Scientist: The starting design is an antibody Fv against a BolA family transcriptional regulator from an unclassified Leptospira, possibly just one domain of it.

Target: MRTTRIKNLLTDNFSPSKMEIIDFTNEHRGHSGQDGSDETHIRLHIGGEVFEDLTLLESHRRIQDCLKAEFASGLHALEIHILK

Starting design: VH: EVKLHQSGAELVNPGASVKISCKAPGYTFTSFNMEWVKQRPGHGLEWIGEIIASLDYINYNEKFKDKATFTADTSSNTAYMQLSSLTSDDSAVYYCAKTMFAYWGQGTTVTVSS VL: DIELTQSPSSMYASLGERVTITCKASQDIDGELNWFQQKPGKSPKTLIYHATDLKDGVPSRFSGSGSGQDYSLIISSLEFEDMGIYYCLQHFDDPWTFGGGTKLELK

Predicted starting complex, target first:
Amino acid sequence: MRTTRIKNLLTDNFSPSKMEIIDFTNEHRGHSGQDGSDETHIRLHIGGEVFEDLTLLESHRRIQDCLKAEFASGLHALEIHILK
Amino acid sequence: EVKLHQSGAELVNPGASVKISCKAPGYTFTSFNMEWVKQRPGHGLEWIGEIIASLDYINYNEKFKDKATFTADTSSNTAYMQLSSLTSDDSAVYYCAKTMFAYWGQGTTVTVSS
Amino acid sequence: DIELTQSPSSMYASLGERVTITCKASQDIDGELNWFQQKPGKSPKTLIYHATDLKDGVPSRFSGSGSGQDYSLIISSLEFEDMGIYYCLQHFDDPWTFGGGTKLELK
């Protein structure tokens, strides 16, 4: 499952103290760019010490870079909430 | 259509407290989070804060940290916001919202009497 | 705090007209912006997530665009039911903030 792969990748790269991954693909059915695969729209709640030393833009970019293979394989949207 | 159900309107005295409930359908959501929003005429929409119960995480907008208290009962899929030390400035419609505002409650009108 | 400036604050438009509402952020918010519609006496209704993603069930005449600091909501052909107040929200940095709203009225 994509959510399991995302969880493992983010754990390995960021060692987050808080993380929750939410699939909200059903709220976007019929949207342009969907390929009909599961877990195409993900909301991420993530927090940890690594983000305290980064700007929010740097944090978003690092997370997006970490998940670039998922974007290539059907992830259409990732909403990121950096927890304080 | 999934809807959040909020408790009914409140008419309260200055200095009192009120507790607003917001019930989500349990079978539709695998995580329990809630956003809270205040709306007054002429002040638009204001984010009060959020609770993410699965992460033991509560974050208040600084403007509201001494006004609002969030709790949740995950066994009943209900979030609560308590407003304390009420003044006329607290008279507003209060909304709960879930899943990045995909789902909104119907609103709870709080009227603080003079 | 990130300030969102919506323009115009109110407008009149005719049925069938193309309507554009803008939302400018005081800093780069990386597309973390949602659009809402609120009709009198109703709760807000989400139209668009993440600047461009149309919520399921929202008519295709609605679209969003933009990046960085500059975002737009577009109604390609105004219908009677589209009247109301439109808000943007940034969810990039705490506190999350809403724009001041744009009131859309029939001409």

How does it sit?

Colleague: All structures and outcomes here are computed, so real binding may differ. H: and L: mark the heavy and light chains, each numbered sequentially; unprefixed residues are the target's. Heavy CDR2 lies across the strands bearing Glu20, His45 and His81. Light CDR1 and CDR3 meet the helix bearing Leu56, Leu57 and His60, while heavy CDR3 and light CDR2 flank Glu27. This design is our initial reference.

Scientist: The first round changes H:tyrosine 103 to tryptophan and L:aspartate 94 to leucine, both in CDR3 loops. The tyrosine hydrogen-bonds to Glu27, and the aspartate rests against Lys84. What happens?

Colleague: By the model, binding is about as likely as before. H:Trp103 bonds to Glu27's backbone and reaches Gly30, while L:Leu94 only grazes His81. Hydrogen bonds lost elsewhere may offset the gains.

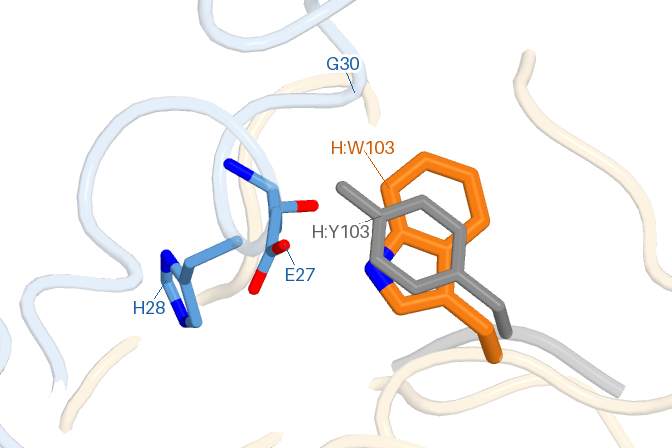
H:Tyr103 to tryptophan near Glu27, His28 and Gly30, overlaid on the new pose, with the old side chain gray, the new orange and target residues blue. These views use one predicted model apiece and draw its polar contacts as dashes; the text goes by what most predictions agree on, which may be fewer bonds.

Scientist: And L:aspartate 94 to glycine alone, removing the side chain against Lys84?

Colleague: The predicted chance of binding hardly moves. Glycine just brushes Lys84, suggesting that the aspartate contributes little.

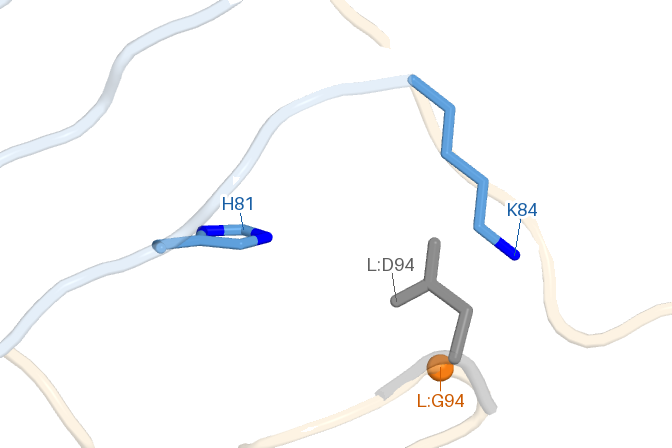
L:Asp94 to glycine, with His81 and Lys84.

Scientist: Next come L:tyrosine 49 to serine and L:aspartate 93 to leucine. The framework tyrosine lies against Glu27 and His28; the aspartate touches Leu56 and salt-bridges to Lys84.

Colleague: The model finds this less likely to bind. L:Ser49 scarcely reaches Glu79, and L:Leu93 keeps Leu56 but cannot pair with Lys84. Losing either the ring or the charge could be responsible.

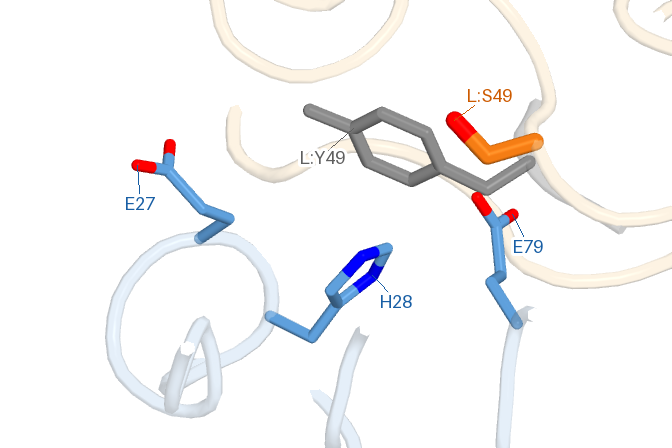
L:Tyr49 to serine, with Glu27, His28 and Glu79.

Scientist: What about H:leucine 55 to glutamate with L:aspartate 56 to glutamate? In the CDR2 loops, the leucine touches Met19 and Glu20 and bonds through its backbone to Lys18, while the aspartate lies along Glu27, His28 and Arg29.

Colleague: Binding is far less likely, by the model, and no reliable pose emerges. A new acid beside Glu20 might be repelled, but the mutations cannot be separated.

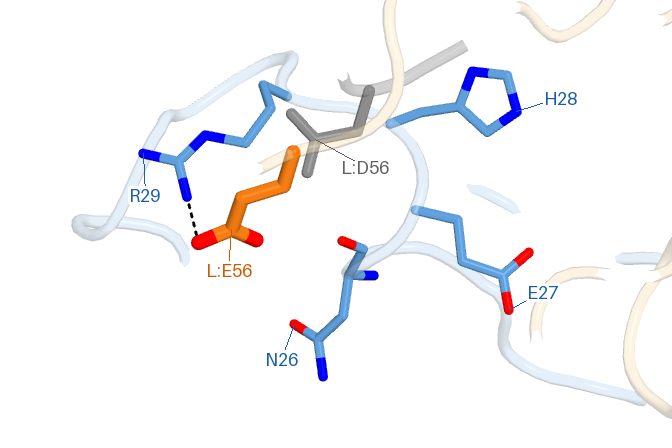
L:Asp56 to glutamate, with Asn26, Glu27, His28 and Arg29.

Scientist: How does L:aspartate 94 to threonine fare, at the position resting against Lys84?

Colleague: It is more likely to bind, by the model, and becomes the reference. L:Thr94 hydrogen-bonds to Lys84 through both backbone and side chain. Its short hydroxyl group probably suits this spot, as neither leucine nor glycine has one. Elsewhere, H:Thr99 gains contact with Phe24.

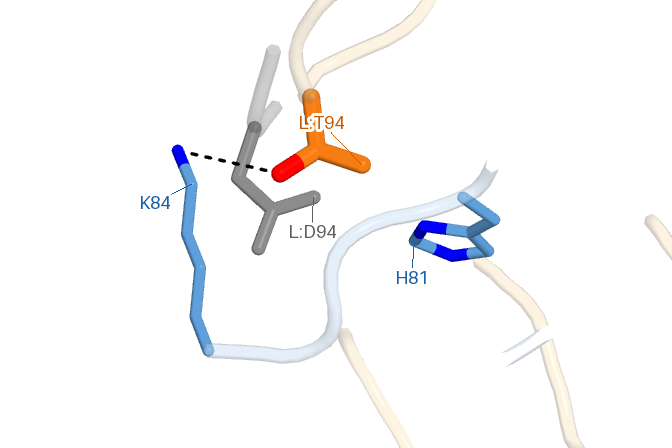
L:Asp94 to threonine, with His81 and Lys84.

Scientist: Now take L:aspartate 30 to glutamine and L:phenylalanine 92 to methionine. The CDR1 aspartate touches Leu57, pairs with Arg61 and bonds to Gln64. The phenylalanine covers Leu56, Leu57 and His60.

Colleague: That pair is less likely to bind in the prediction. L:Gln30 retains only Leu57, while L:Met92 loses that same residue. A flexible chain may cover this greasy helix face less well than a ring, though the lost polar contacts could also matter.

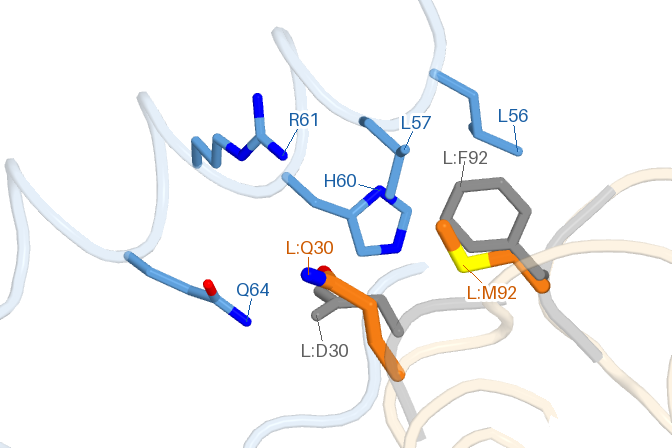
L:Phe92 to methionine and L:Asp30 to glutamine, with Leu56, Leu57, His60, Arg61 and Gln64.

Scientist: Suppose we change H:tyrosine 103 to histidine and L:aspartate 56 to tyrosine? They currently touch Glu27 and Arg29, respectively.

Colleague: The model sees little difference from the reference. H:His103 bonds to Glu27, and L:Tyr56 spreads over His28, Arg29 and Gly30 without evident benefit. Position 103 seems to accept various rings that donate hydrogen bonds.

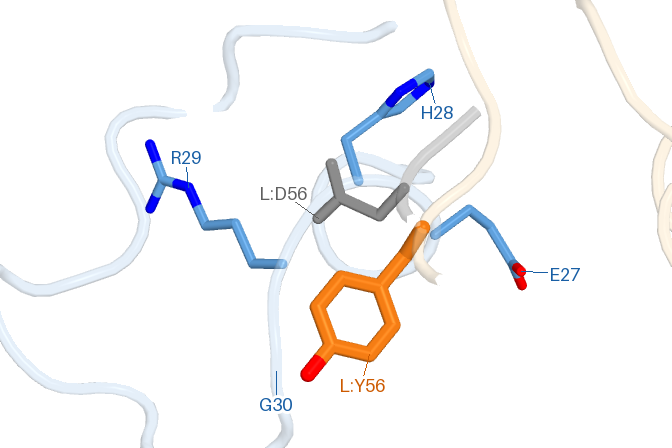
L:Asp56 to tyrosine, with Glu27, His28, Arg29 and Gly30.

Scientist: What of L:aspartate 93 to phenylalanine alone, where the acid meets Leu56 and Lys84?

Colleague: The modelled likelihood of binding falls sharply. The ring still touches Leu56, but the salt bridge disappears, as does L:Thr94's backbone bond to Lys84. As with leucine here, hydrophobic contact apparently cannot replace the charge pair.

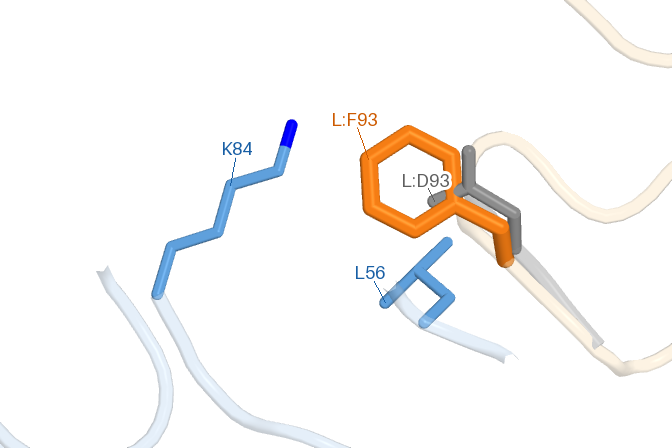
L:Asp93 to phenylalanine, with Leu56 and Lys84.

Scientist: In heavy CDR2, consider H:serine 54 to aspartate and H:tyrosine 57 to arginine. The serine bonds to Glu20; the tyrosine lies on Leu83 and bonds to Lys84's backbone.

Colleague: This is much less likely to bind, by the model, which cannot place it confidently. Both mutations could bring like charges together: aspartate beside Glu20, and arginine near Lys18 and Lys84.

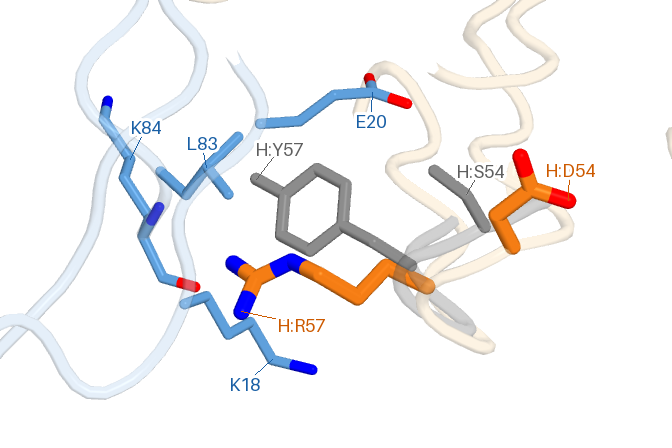
H:Tyr57 to arginine and H:Ser54 to aspartate, overlaid on the earlier pose, with Lys18, Glu20, Leu83 and Lys84.

Scientist: And H:asparagine 33 to lysine? That CDR1 residue only skims Glu20, Ile22 and His45.

Colleague: Predicted binding becomes far less likely. H:Lys33 bonds to His81, but H:Glu50 loses its packing there, and H:Met100 leaves Arg43. A long, positive side chain probably crowds its neighbours and sits poorly near that arginine.

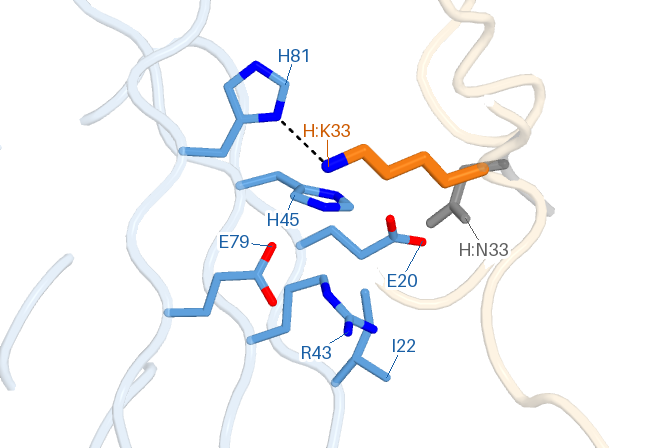
H:Asn33 to lysine, with Glu20, Ile22, Arg43, His45, Glu79 and His81.

Scientist: Another round pairs H:leucine 55 to tryptophan with L:aspartate 28 to serine. The leucine meets Lys18 and Glu20; the CDR1 aspartate touches Leu57.

Colleague: The model rates it far less likely to bind. L:Ser28 keeps Leu57, and H:Trp55 reaches Glu20, Ile22, Arg43 and His45. However, the pose shifts, pulling H:Glu50 off His81 and H:Ile52 off His45. The bulky ring may gain its contacts at their expense.

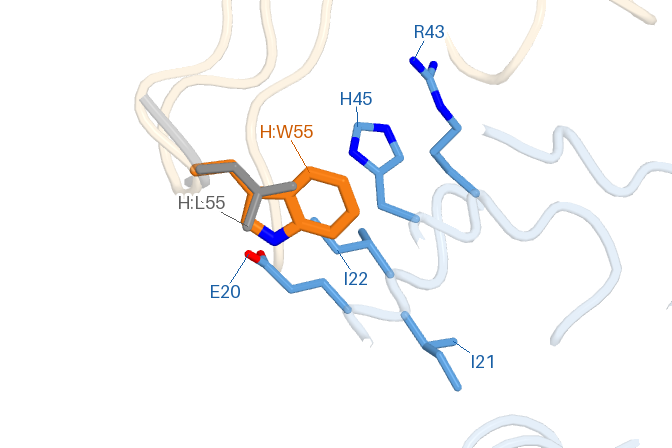
H:Leu55 to tryptophan, overlaid on the new pose, with Glu20, Ile21, Ile22, Arg43 and His45.

Scientist: What about H:leucine 55 to asparagine, at that same spot by Lys18 and Glu20, again with L:aspartate 28 to serine beside Leu57?

Colleague: It too is much less likely to bind, by the model, and has no dependable pose. Asparagine is near leucine's size but polar, so hydrophobicity may matter, although the shared serine could contribute.

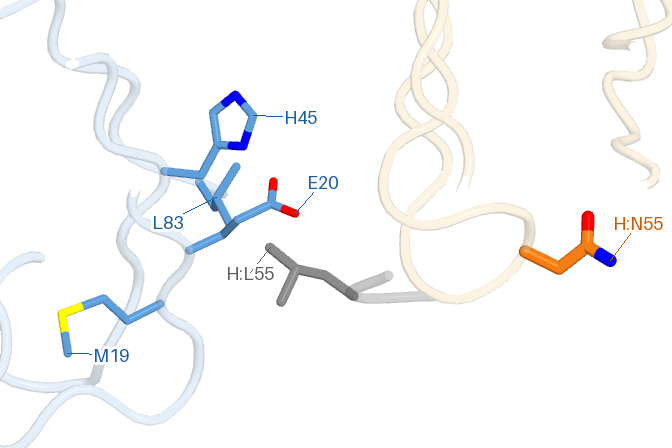
H:Leu55 to asparagine, overlaid on the earlier pose, with Met19, Glu20, His45 and Leu83.

Scientist: Then there are H:threonine 99 to aspartate and L:aspartate 30 to glycine. The CDR3 threonine touches Phe24, and the aspartate meets Leu57, Arg61 and Gln64.

Colleague: The prediction leaves it about as likely to bind as the reference. H:Asp99 sits near the like-charged Glu27, and L:Gly30 makes no lasting contact. These contacts don't explain the tolerance, but the Arg61 salt bridge appears dispensable.

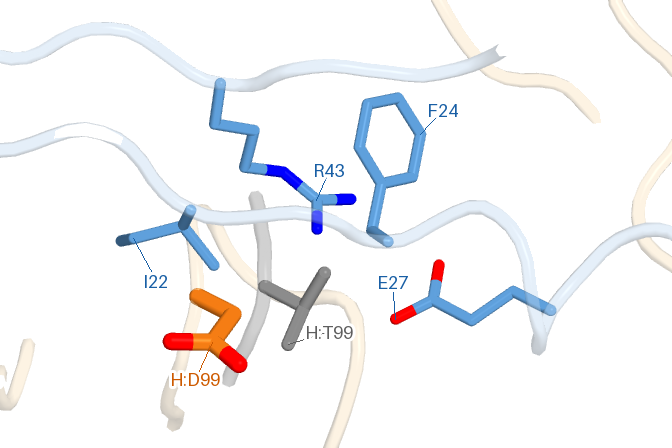
H:Thr99 to aspartate, with Ile22, Phe24, Glu27 and Arg43.

Scientist: How about H:glutamate 50 to serine and L:phenylalanine 92 to glutamine? The CDR2 glutamate bonds to His81, and the ring covers Leu56, Leu57 and His60.

Colleague: By the model, the chance of binding drops steeply, with no trustworthy pose. Serine is probably too short to reach His81, and glutamine too polar for the leucines. Either could account for it.

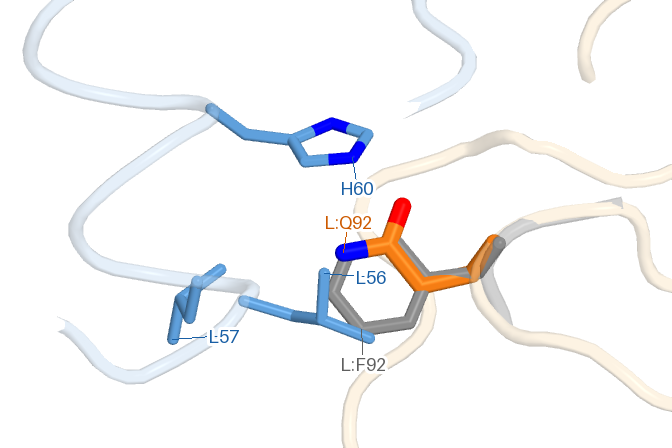
L:Phe92 to glutamine, overlaid on the earlier pose, with Leu56, Leu57 and His60.

Scientist: Take H:phenylalanine 29 to leucine with H:leucine 55 to alanine. The CDR1 ring touches Glu27, and the leucine sits by Lys18 and Glu20.

Colleague: This variant is far less likely to bind, and the model leaves its placement uncertain. Both side chains shrink, possibly loosening the fit. Leucine's size and shape seem to suit position 55, though every replacement comes with another mutation.

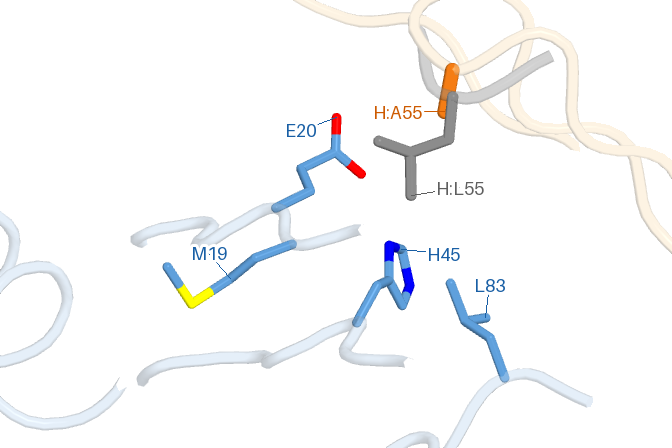
H:Leu55 to alanine, overlaid on the earlier pose, with Met19, Glu20, His45 and Leu83.

Scientist: What comes of H:asparagine 33 to aspartate and H:threonine 99 to serine? The asparagine skims Glu20, Ile22 and His45; the threonine touches Phe24.

Colleague: Together they make binding more likely, by the model, and both enter the reference. H:Asp33 has no stable contact, and H:Ser99 only grazes Glu27 and Arg43. Elsewhere, L:Glu32 regains a bond to Ile80's backbone and L:Tyr49 meets Phe24. The benefit may be indirect, perhaps helped by negative charge near Arg43.

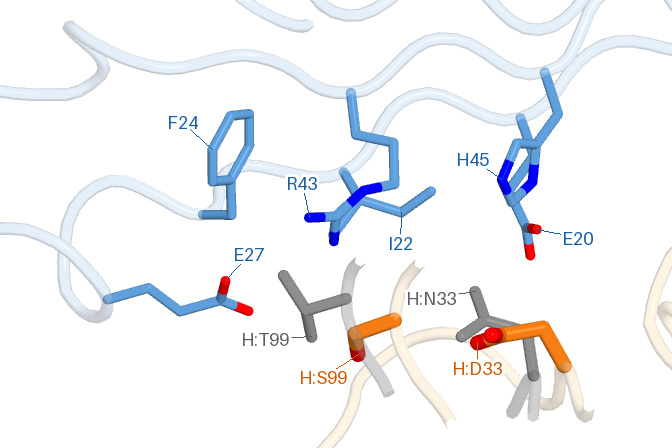
H:Thr99 to serine and H:Asn33 to aspartate, with Glu20, Ile22, Phe24, Glu27, Arg43 and His45.

Scientist: And H:isoleucine 52 to proline with L:aspartate 93 to tryptophan? The isoleucine rests on His45, and the aspartate meets Leu56 and Lys84.

Colleague: The model judges binding much less likely and settles on no pose. Tryptophan cannot form the Lys84 salt bridge, echoing phenylalanine, and proline may also distort heavy CDR2.

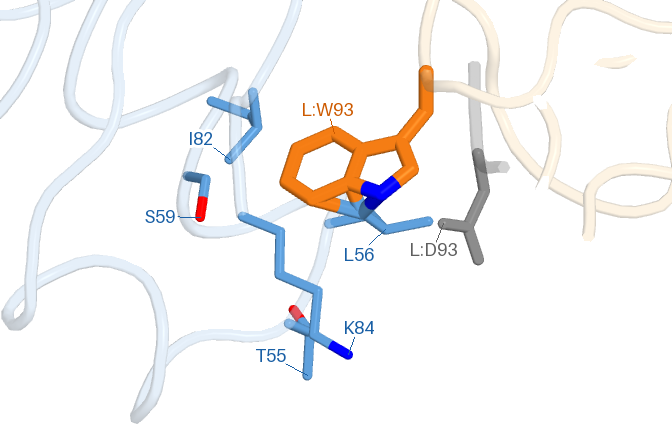
L:Asp93 to tryptophan, with Thr55, Leu56, Ser59, Ile82 and Lys84.

Scientist: What about H:alanine 102 to glycine and L:aspartate 30 to arginine? The CDR3 alanine hardly reaches Glu27, while the aspartate pairs with Arg61.

Colleague: This is more likely to bind, by the model, and becomes the reference. L:Arg30 lies along Leu57 and His60 and bonds to Gln64, so its reach may outweigh the lost salt bridge. H:Gly102 makes no steady contact but might let its loop adjust: H:Ser99's backbone now bonds to Arg43, and L:Tyr49 bonds to Glu27. Neither mutation can take sole credit.

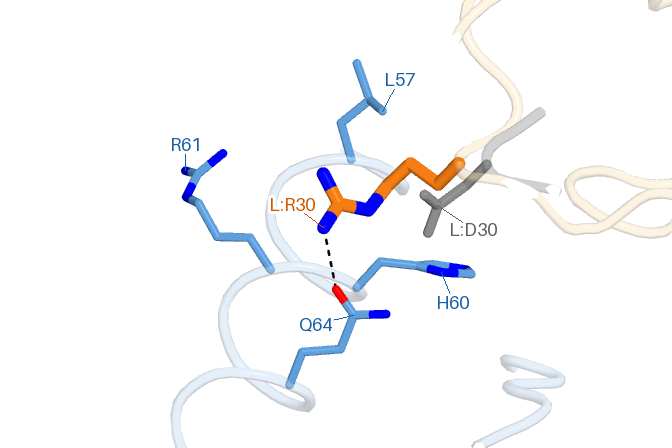
L:Asp30 to arginine, with Leu57, His60, Arg61 and Gln64.

Scientist: Which design comes out best overall?

Colleague: That one, carrying H:Asp33, H:Ser99, H:Gly102, L:Arg30 and L:Thr94. By the model, it is far more likely to bind than the start, and its interface is confidently predicted.

Final design: VH: EVKLHQSGAELVNPGASVKISCKAPGYTFTSFDMEWVKQRPGHGLEWIGEIIASLDYINYNEKFKDKATFTADTSSNTAYMQLSSLTSDDSAVYYCAKSMFGYWGQGTTVTVSS VL: DIELTQSPSSMYASLGERVTITCKASQDIRGELNWFQQKPGKSPKTLIYHATDLKDGVPSRFSGSGSGQDYSLIISSLEFEDMGIYYCLQHFDTPWTFGGGTKLELK

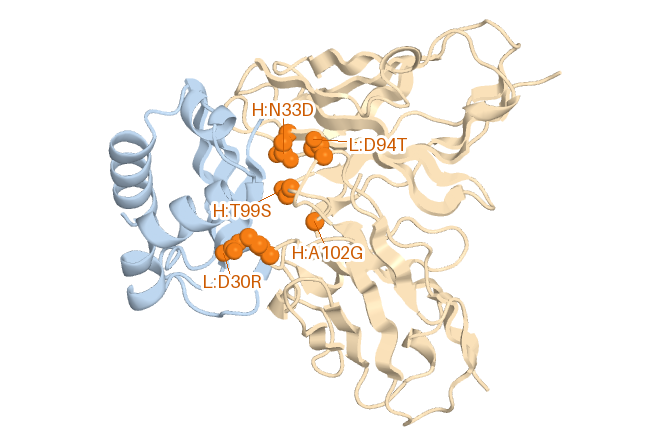
The whole final complex, with the target pale blue, the binder pale orange and side chains differing from the start as orange spheres.

Scientist: So what does this target want from a binder?

Colleague: The clearest preferences in the predictions, from single mutations, are an acid at L:93 for Lys84, threonine at L:94, and avoiding lysine at H:33.

Paired mutations give less certain guidance. On the helix, they favor aromatic L:Phe92 over Leu56, Leu57 and His60, with long L:Arg30 reaching Gln64. On the strands, they favor keeping H:Glu50 bonded to His81, hydrophobic H:Ile52 on His45, and H:Ser54's hydroxyl and H:Leu55's medium-sized aliphatic chain by Glu20, with H:Tyr57 on Leu83. Around Glu27, they favor L:Tyr49, tolerate several rings at H:103, and suit small residues at H:99 and H:102 alongside H:Asp33.

They disfavor hydrophobic replacements for the Lys84 salt bridge, and variants bringing extra bulk, proline or mismatched charge into heavy CDR2.